Interviewer: A binder has to cover greasy side chains without stranding the charged and polar groups beside them. How does it manage that on PtsN, the PTS IIA-like nitrogen-regulatory protein of Gammaproteobacteria?

The target sequence is: MNLAEFLKPSAVTINTDITSKKRALEEVSRLLTAHAELVSEKDVLTSLINREKLGSTGLGAGVAIPHGRLKGLESAVAAFVKLGQPIDYDANDEQPVDLVFGLLVPQEATAEHLQILAKIAEMFRDENNLAAIRQAGDSETVHKLLTSPQGA

The starting minibinder, 71 residues long, is: SIEEMERELEELMKNPLEDPERAREIILRIVKKVPKKVERKLIKAINSPDFEFAIGIIIGVLLNALLRMRQ

Co-folded model of the target and the binder:
């Protein structure tokens, strides 16, 4: 599976101004909306917030993967925000989050769409990947690291 | 043991949607052995219609909880 199909370079950003979970979800929603068809930013944000109500998407080790399904969406779309400082995200390991990977899939998601999140979660368990992403100084390098995982 | 549960989850992570019912059974067994704080955070997602979509995050969170229990 190739994340480059779902994660465009312009959907990867480094943002030093975000200091809260709410603002992180809003920025991820904006990026997802810009790369999706026929959806509103309000609907995207609502979908992400509704998923968070089932339990935090903070995977651990500073990573969160907010995600949702959305009616009207025809293909999966992703976005990534590297924060300038870790924020409180209610992550399950109680550590703050500085890496936020957003994912939207169609309401009628295929098995392949559902597998995307599992592969992303597995990728973010690799400490070398996290360290490289955290060391990257620009969004192009971050995008390349995300779309060209080690050992693939 | 913690090590056995970790191995089960790592194998499950390789292809968690191959058998979602089996995956749910494994996850429900393990979630009862982690701290209640973690169980409370995961149980709604485990029982949700979106379980299959969230499965990678659920497994990842459980693996982190098991690691912390060994430390």

Designer: We can follow it step by step, comparing each variant with the incumbent, the best design so far. The structures and the changes in binding are all computed, not measured.

Interviewer: Start with G56→K + I57→R, in helix 4. Binder G56 grazes target A118 and A121, while I57 rests against target T57, I65 and L117. How would you characterise the effect?

Designer: Unfavourable: predicted binding suffers, and the starting design stays. The variant cannot be placed reliably, so its contacts are unknown. Two long cations probably suit this largely nonpolar patch badly, though neither can be blamed alone.

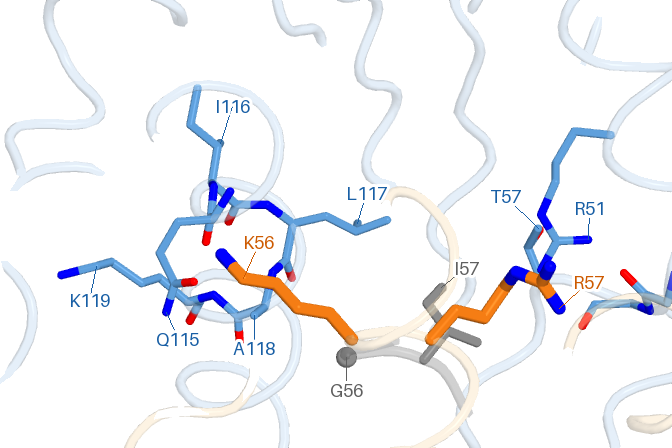
G56→K + I57→R overlaid on the earlier pose near target T57, L117 and A118, with old side chains gray, new ones orange and target residues blue. Each close-up shows one of several predicted models, with close polar atoms joined by dashes; the description keeps to bonds found in a majority of the models.

Interviewer: Binder K37, in helix 3, forms a salt bridge with target E94. Does K37→N give better affinity?

Designer: No, predicted affinity is about equal, and lysine stays. Asparagine hydrogen bonds to the same glutamate, so one polar contact seems to stand in for another.

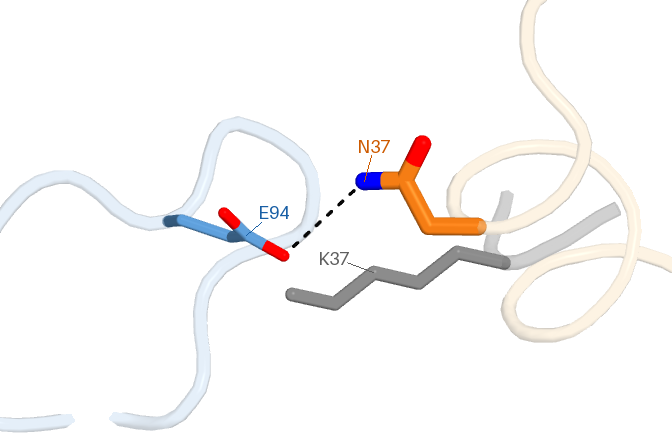
K37→N beside target E94.

Interviewer: Binder P16 sits in a loop, brushing target Q115 and A118. What is the net effect of P16→Q?

Designer: A net loss in predicted binding, so proline remains. No dependable pose emerges. Since proline touches so little, its value may lie in holding the loop in shape.

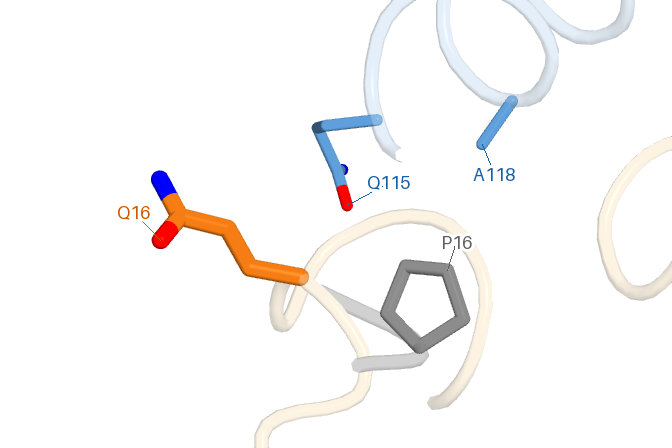
P16→Q overlaid on the earlier pose, near target Q115 and A118.

Interviewer: In helix 3, binder K41 makes a salt bridge with target D90 and leans on target N92. Is K41→N going to bind worse?

Designer: No, it is predicted to bind better, and it becomes the incumbent. N41 stays against target N92 and adds a hydrogen bond to it, while binder K37 trades its salt bridge with target E94 for simple packing. A short amide may suit this target loop better than a flexible lysine, even at the cost of ion pairs.

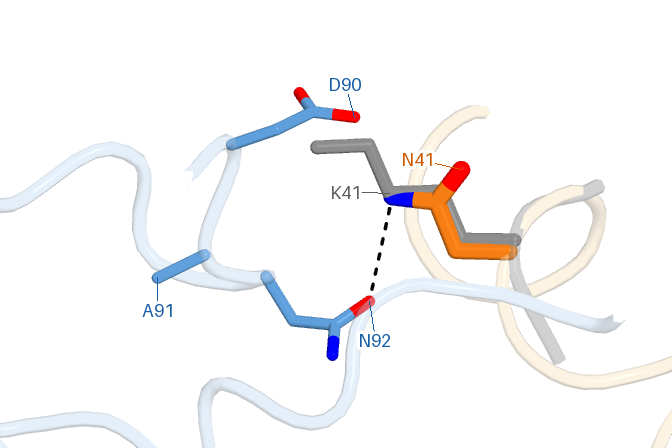
K41→N with target D90, A91 and N92.

Interviewer: Nearby, binder V38 only just reaches target N92. What's the verdict on V38→L?

Designer: Unfavourable: weaker computed binding, so valine stays. Leucine does pack against target N92, but binder N41 loses its hydrogen bond there and binder K37 comes away from target E94. The extra bulk seems to disturb its neighbours.

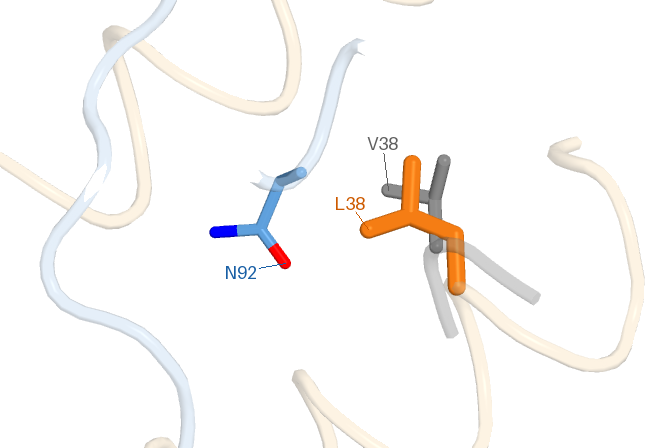
V38→L beside target N92.

Interviewer: Binder E10, in helix 1, forms a salt bridge with target R125, and V61, in helix 4, lies against target L59 and N92. Is E10→S + V61→L harmful or helpful?

Designer: Very harmful in the prediction, and both are dropped. S10 has no lasting target contact, and L61 keeps only target L59. Binder M13 gains target A118, but binder L17 loses target Q115 and binder F53 loses target L103. The missing ion pair, crowding by leucine, or both could be responsible.

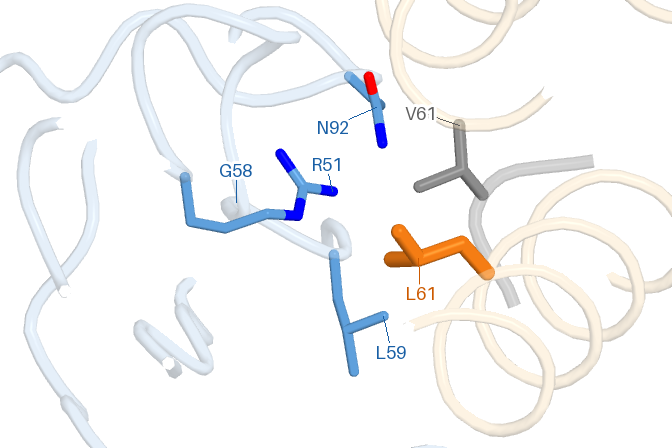
V61→L among target R51, G58, L59 and N92.

Interviewer: Binder N15, a loop residue, lightly touches target Q115. What does N15→L do to binding?

Designer: Predicted binding suffers badly, and the incumbent stands. There is no trustworthy pose, and so faint an original contact doesn't explain the loss. Asparagine may support a loop conformation that leucine disfavours.

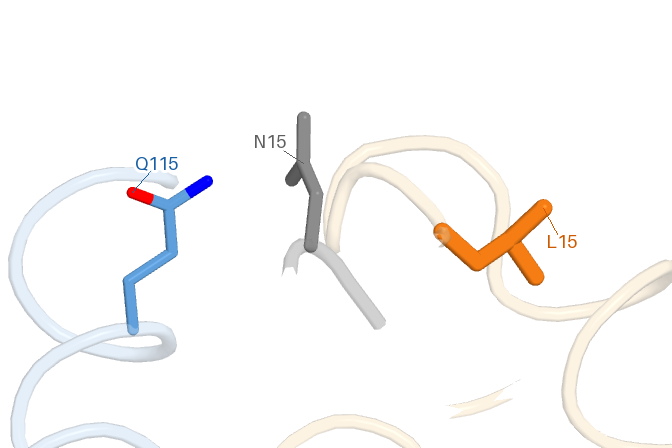
N15→L overlaid on the earlier pose, near target Q115.

Interviewer: In helix 4, binder N64 skims target L59, G60, A61 and D93. Does N64→K improve affinity?

Designer: No, expected affinity is far poorer, so lysine is rejected. The complex has no reliable arrangement. Perhaps a long, charged side chain is hard to accommodate against this target loop, despite the nearby aspartate.

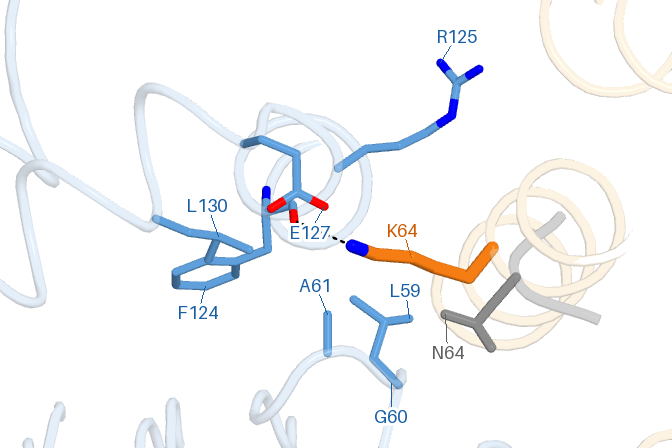
N64→K with target L59, G60, A61, R125 and E127.

Interviewer: Back to binder E10 and its salt bridge with target R125. What is the net effect of E10→P?

Designer: A net loss in modelled binding, so glutamate stays. Proline makes no steady contact, and binder L17 loses target Q115. Both variants that remove this glutamate fare worse, which suggests the salt bridge matters, although proline may also distort helix 1.

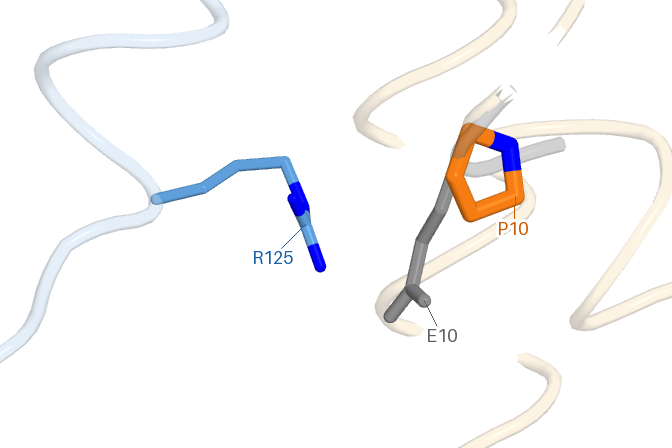
E10→P near target R125.

Interviewer: Binder L17 reaches from its loop to target L114 and Q115. Will L17→P bind worse?

Designer: Yes, it is predicted to, and leucine is kept. Proline has no stable hold on the target, and binder F53 loses target L103. The likely cost is uncovering nonpolar surface on the target helix.

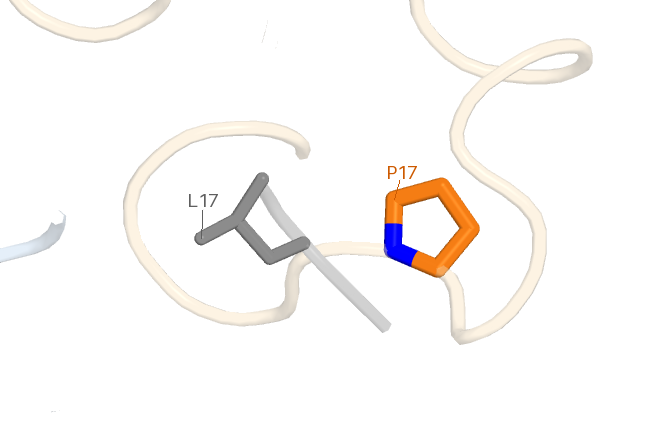
L17→P with the old binder laid onto the new pose and no target residue close enough to draw.

Interviewer: Binder K44, in helix 3, lies along target L54. What's the verdict on K44→R?

Designer: Indifferent: no real change in predicted binding, so lysine remains. Arginine keeps that packing and adds a hydrogen bond to the backbone of target K53. Such a bond may gain little over the ones water already provides.

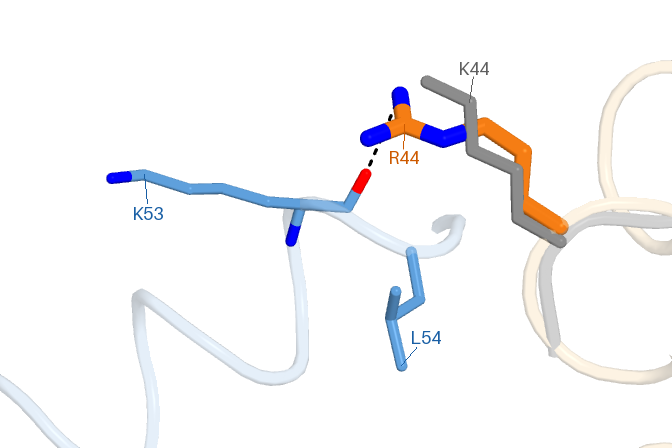
K44→R with target K53 and L54.

Interviewer: Binder A54, in helix 4, makes only glancing contact with target R51, H67 and L117. Does A54→E harm or help the complex?

Designer: It is predicted to help greatly, and it joins K41→N in the incumbent. Glutamate packs against target R51 and H67, forming a salt bridge with the arginine and a hydrogen bond with the histidine. Binder D50 now packs against target R69, and binder I57 shifts from target I65 toward T57 and H67. The carboxylate probably satisfies two polar partners that alanine leaves unpaired.

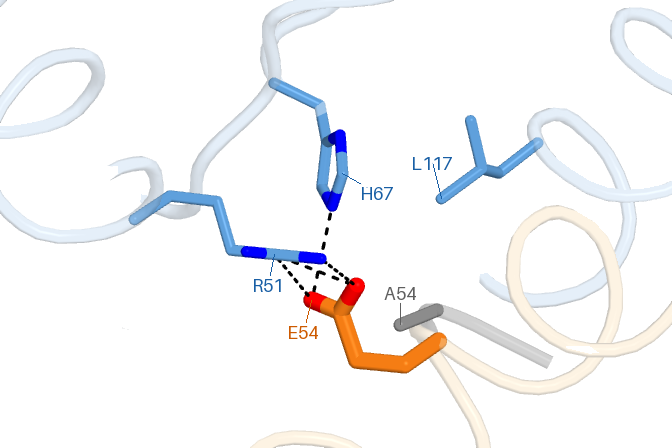
A54→E among target R51, H67 and L117.

Interviewer: Binder K33, in helix 2, has no steady contact with the target. How would you describe the effect of K33→N?

Designer: Neutral: computed binding is essentially unaltered, and the substitution is left out. Asparagine finds no partner either, as expected for a position outside the interface.

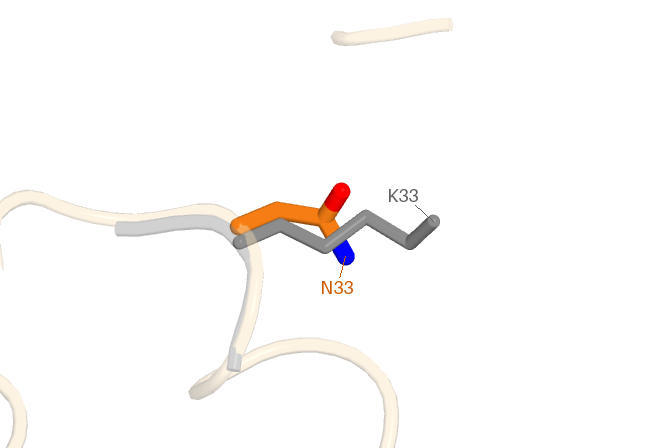
K33→N, with no target residue near enough to show.

Interviewer: In helix 4, binder I57 now rests on target T57 and H67, while binder G60 grazes target L59 and R125. Does I57→F + G60→A give better affinity than the incumbent?

Designer: Yes, predicted affinity is better, and both are carried forward. F57 spans target T57, I65 and H67, while A60 lightly touches target L59 and A121. Binder M13 gains target A118, and binder K37 gains target D90 and N92. In exchange, binder L17, D50 and F53 lose packing with target Q115, R69 and L114, respectively. The ring may fill the patch more fully and alanine may steady the helix, but their contributions can't be separated.

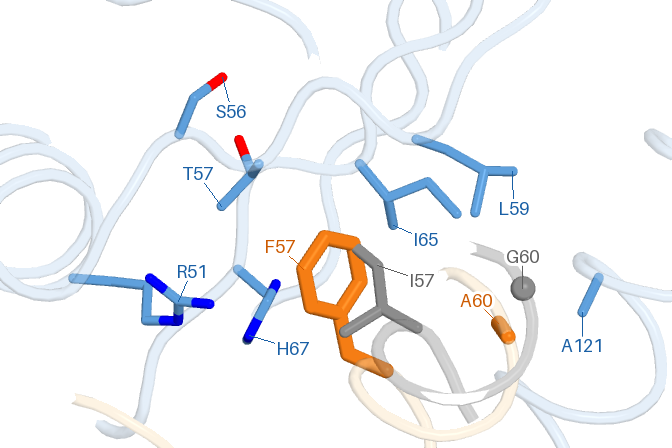
I57→F + G60→A with target T57, L59, I65, H67 and A121.

Interviewer: Binder I55, on the same helix, sits against target L114. What is the net effect of I55→F?

Designer: No net effect is predicted, so isoleucine stays. The new ring holds no steady contact, yet binder F53 gains target L103, L114 and L117. Meanwhile binder M13, K37 and A45 lose target A118, N92 and L54, respectively. The gains and losses plausibly cancel.

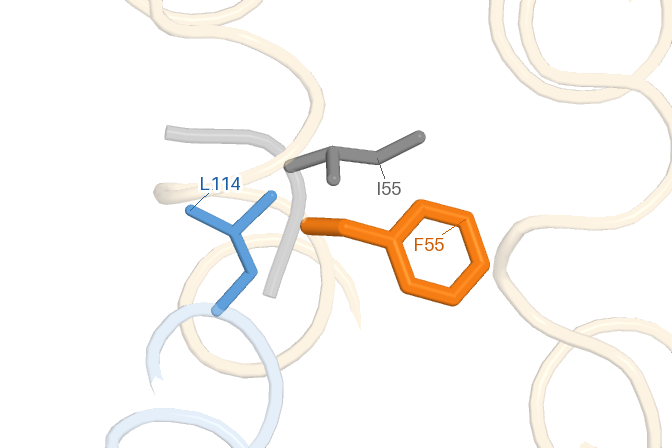
I55→F near target L114.

Interviewer: Binder N64 now brushes target L59, G60 and R125. Is N64→H going to bind worse?

Designer: No, about equally in the prediction, and asparagine is retained. Histidine settles against target G60 and A61 with no evident benefit. There is apparently room for a larger residue, so lysine's trouble may come from its charge or reach.

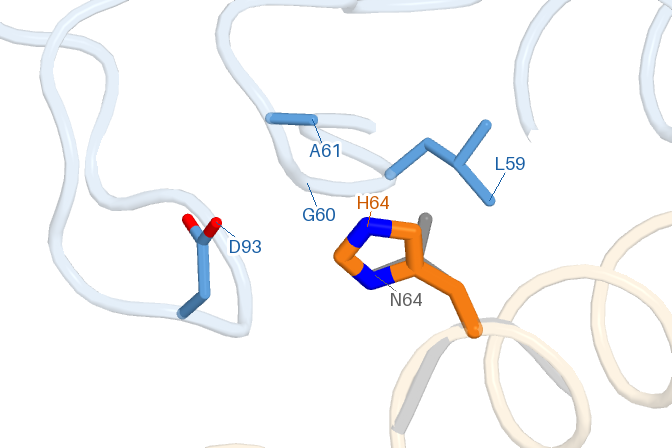
N64→H with target L59, G60, A61 and D93.

Interviewer: Which design comes out best overall?

Designer: The one carrying K41→N + A54→E + I57→F + G60→A, which is predicted to bind far better than the start, with a confidently modelled interface.

Its sequence is: SIEEMERELEELMKNPLEDPERAREIILRIVKKVPKKVERNLIKAINSPDFEFEIGFIIAVLLNALLRMRQ

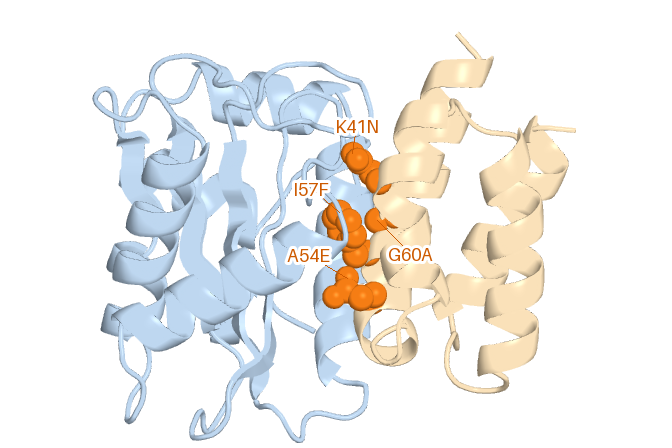
The whole final complex, with the target pale blue, the binder pale orange and the side chains that differ from the start as orange spheres.

Interviewer: So what does this target want from a binder?

Designer: The predictions favour a nonpolar face on helix 4 with a well-placed acid. Binder F53 covers target H67, G68, R69, V105 and H113, and binder F57, tested only alongside A60, covers target T57, I65 and H67. The clearest single gain is glutamate at binder position 54, paired with target R51 and H67.

Around that core, they favour a short amide at binder position 41 for target N92 and a leucine at 17 for target L114. Binder D50 pairs with target R69, though no substitution tests it, and binder E10 appears worth keeping. Binder positions 33, 37, 44 and 55 tolerate the substitutions tried, as 64 does histidine, so an added contact need not improve predicted binding.

On the binder, the predictions argue against positive charges at 56 and 57 together, lysine at 64, leucine at 38, and leucine at 61 combined with serine at 10. They also favour leaving the loop of N15, P16 and L17 intact, even where it scarcely meets the target.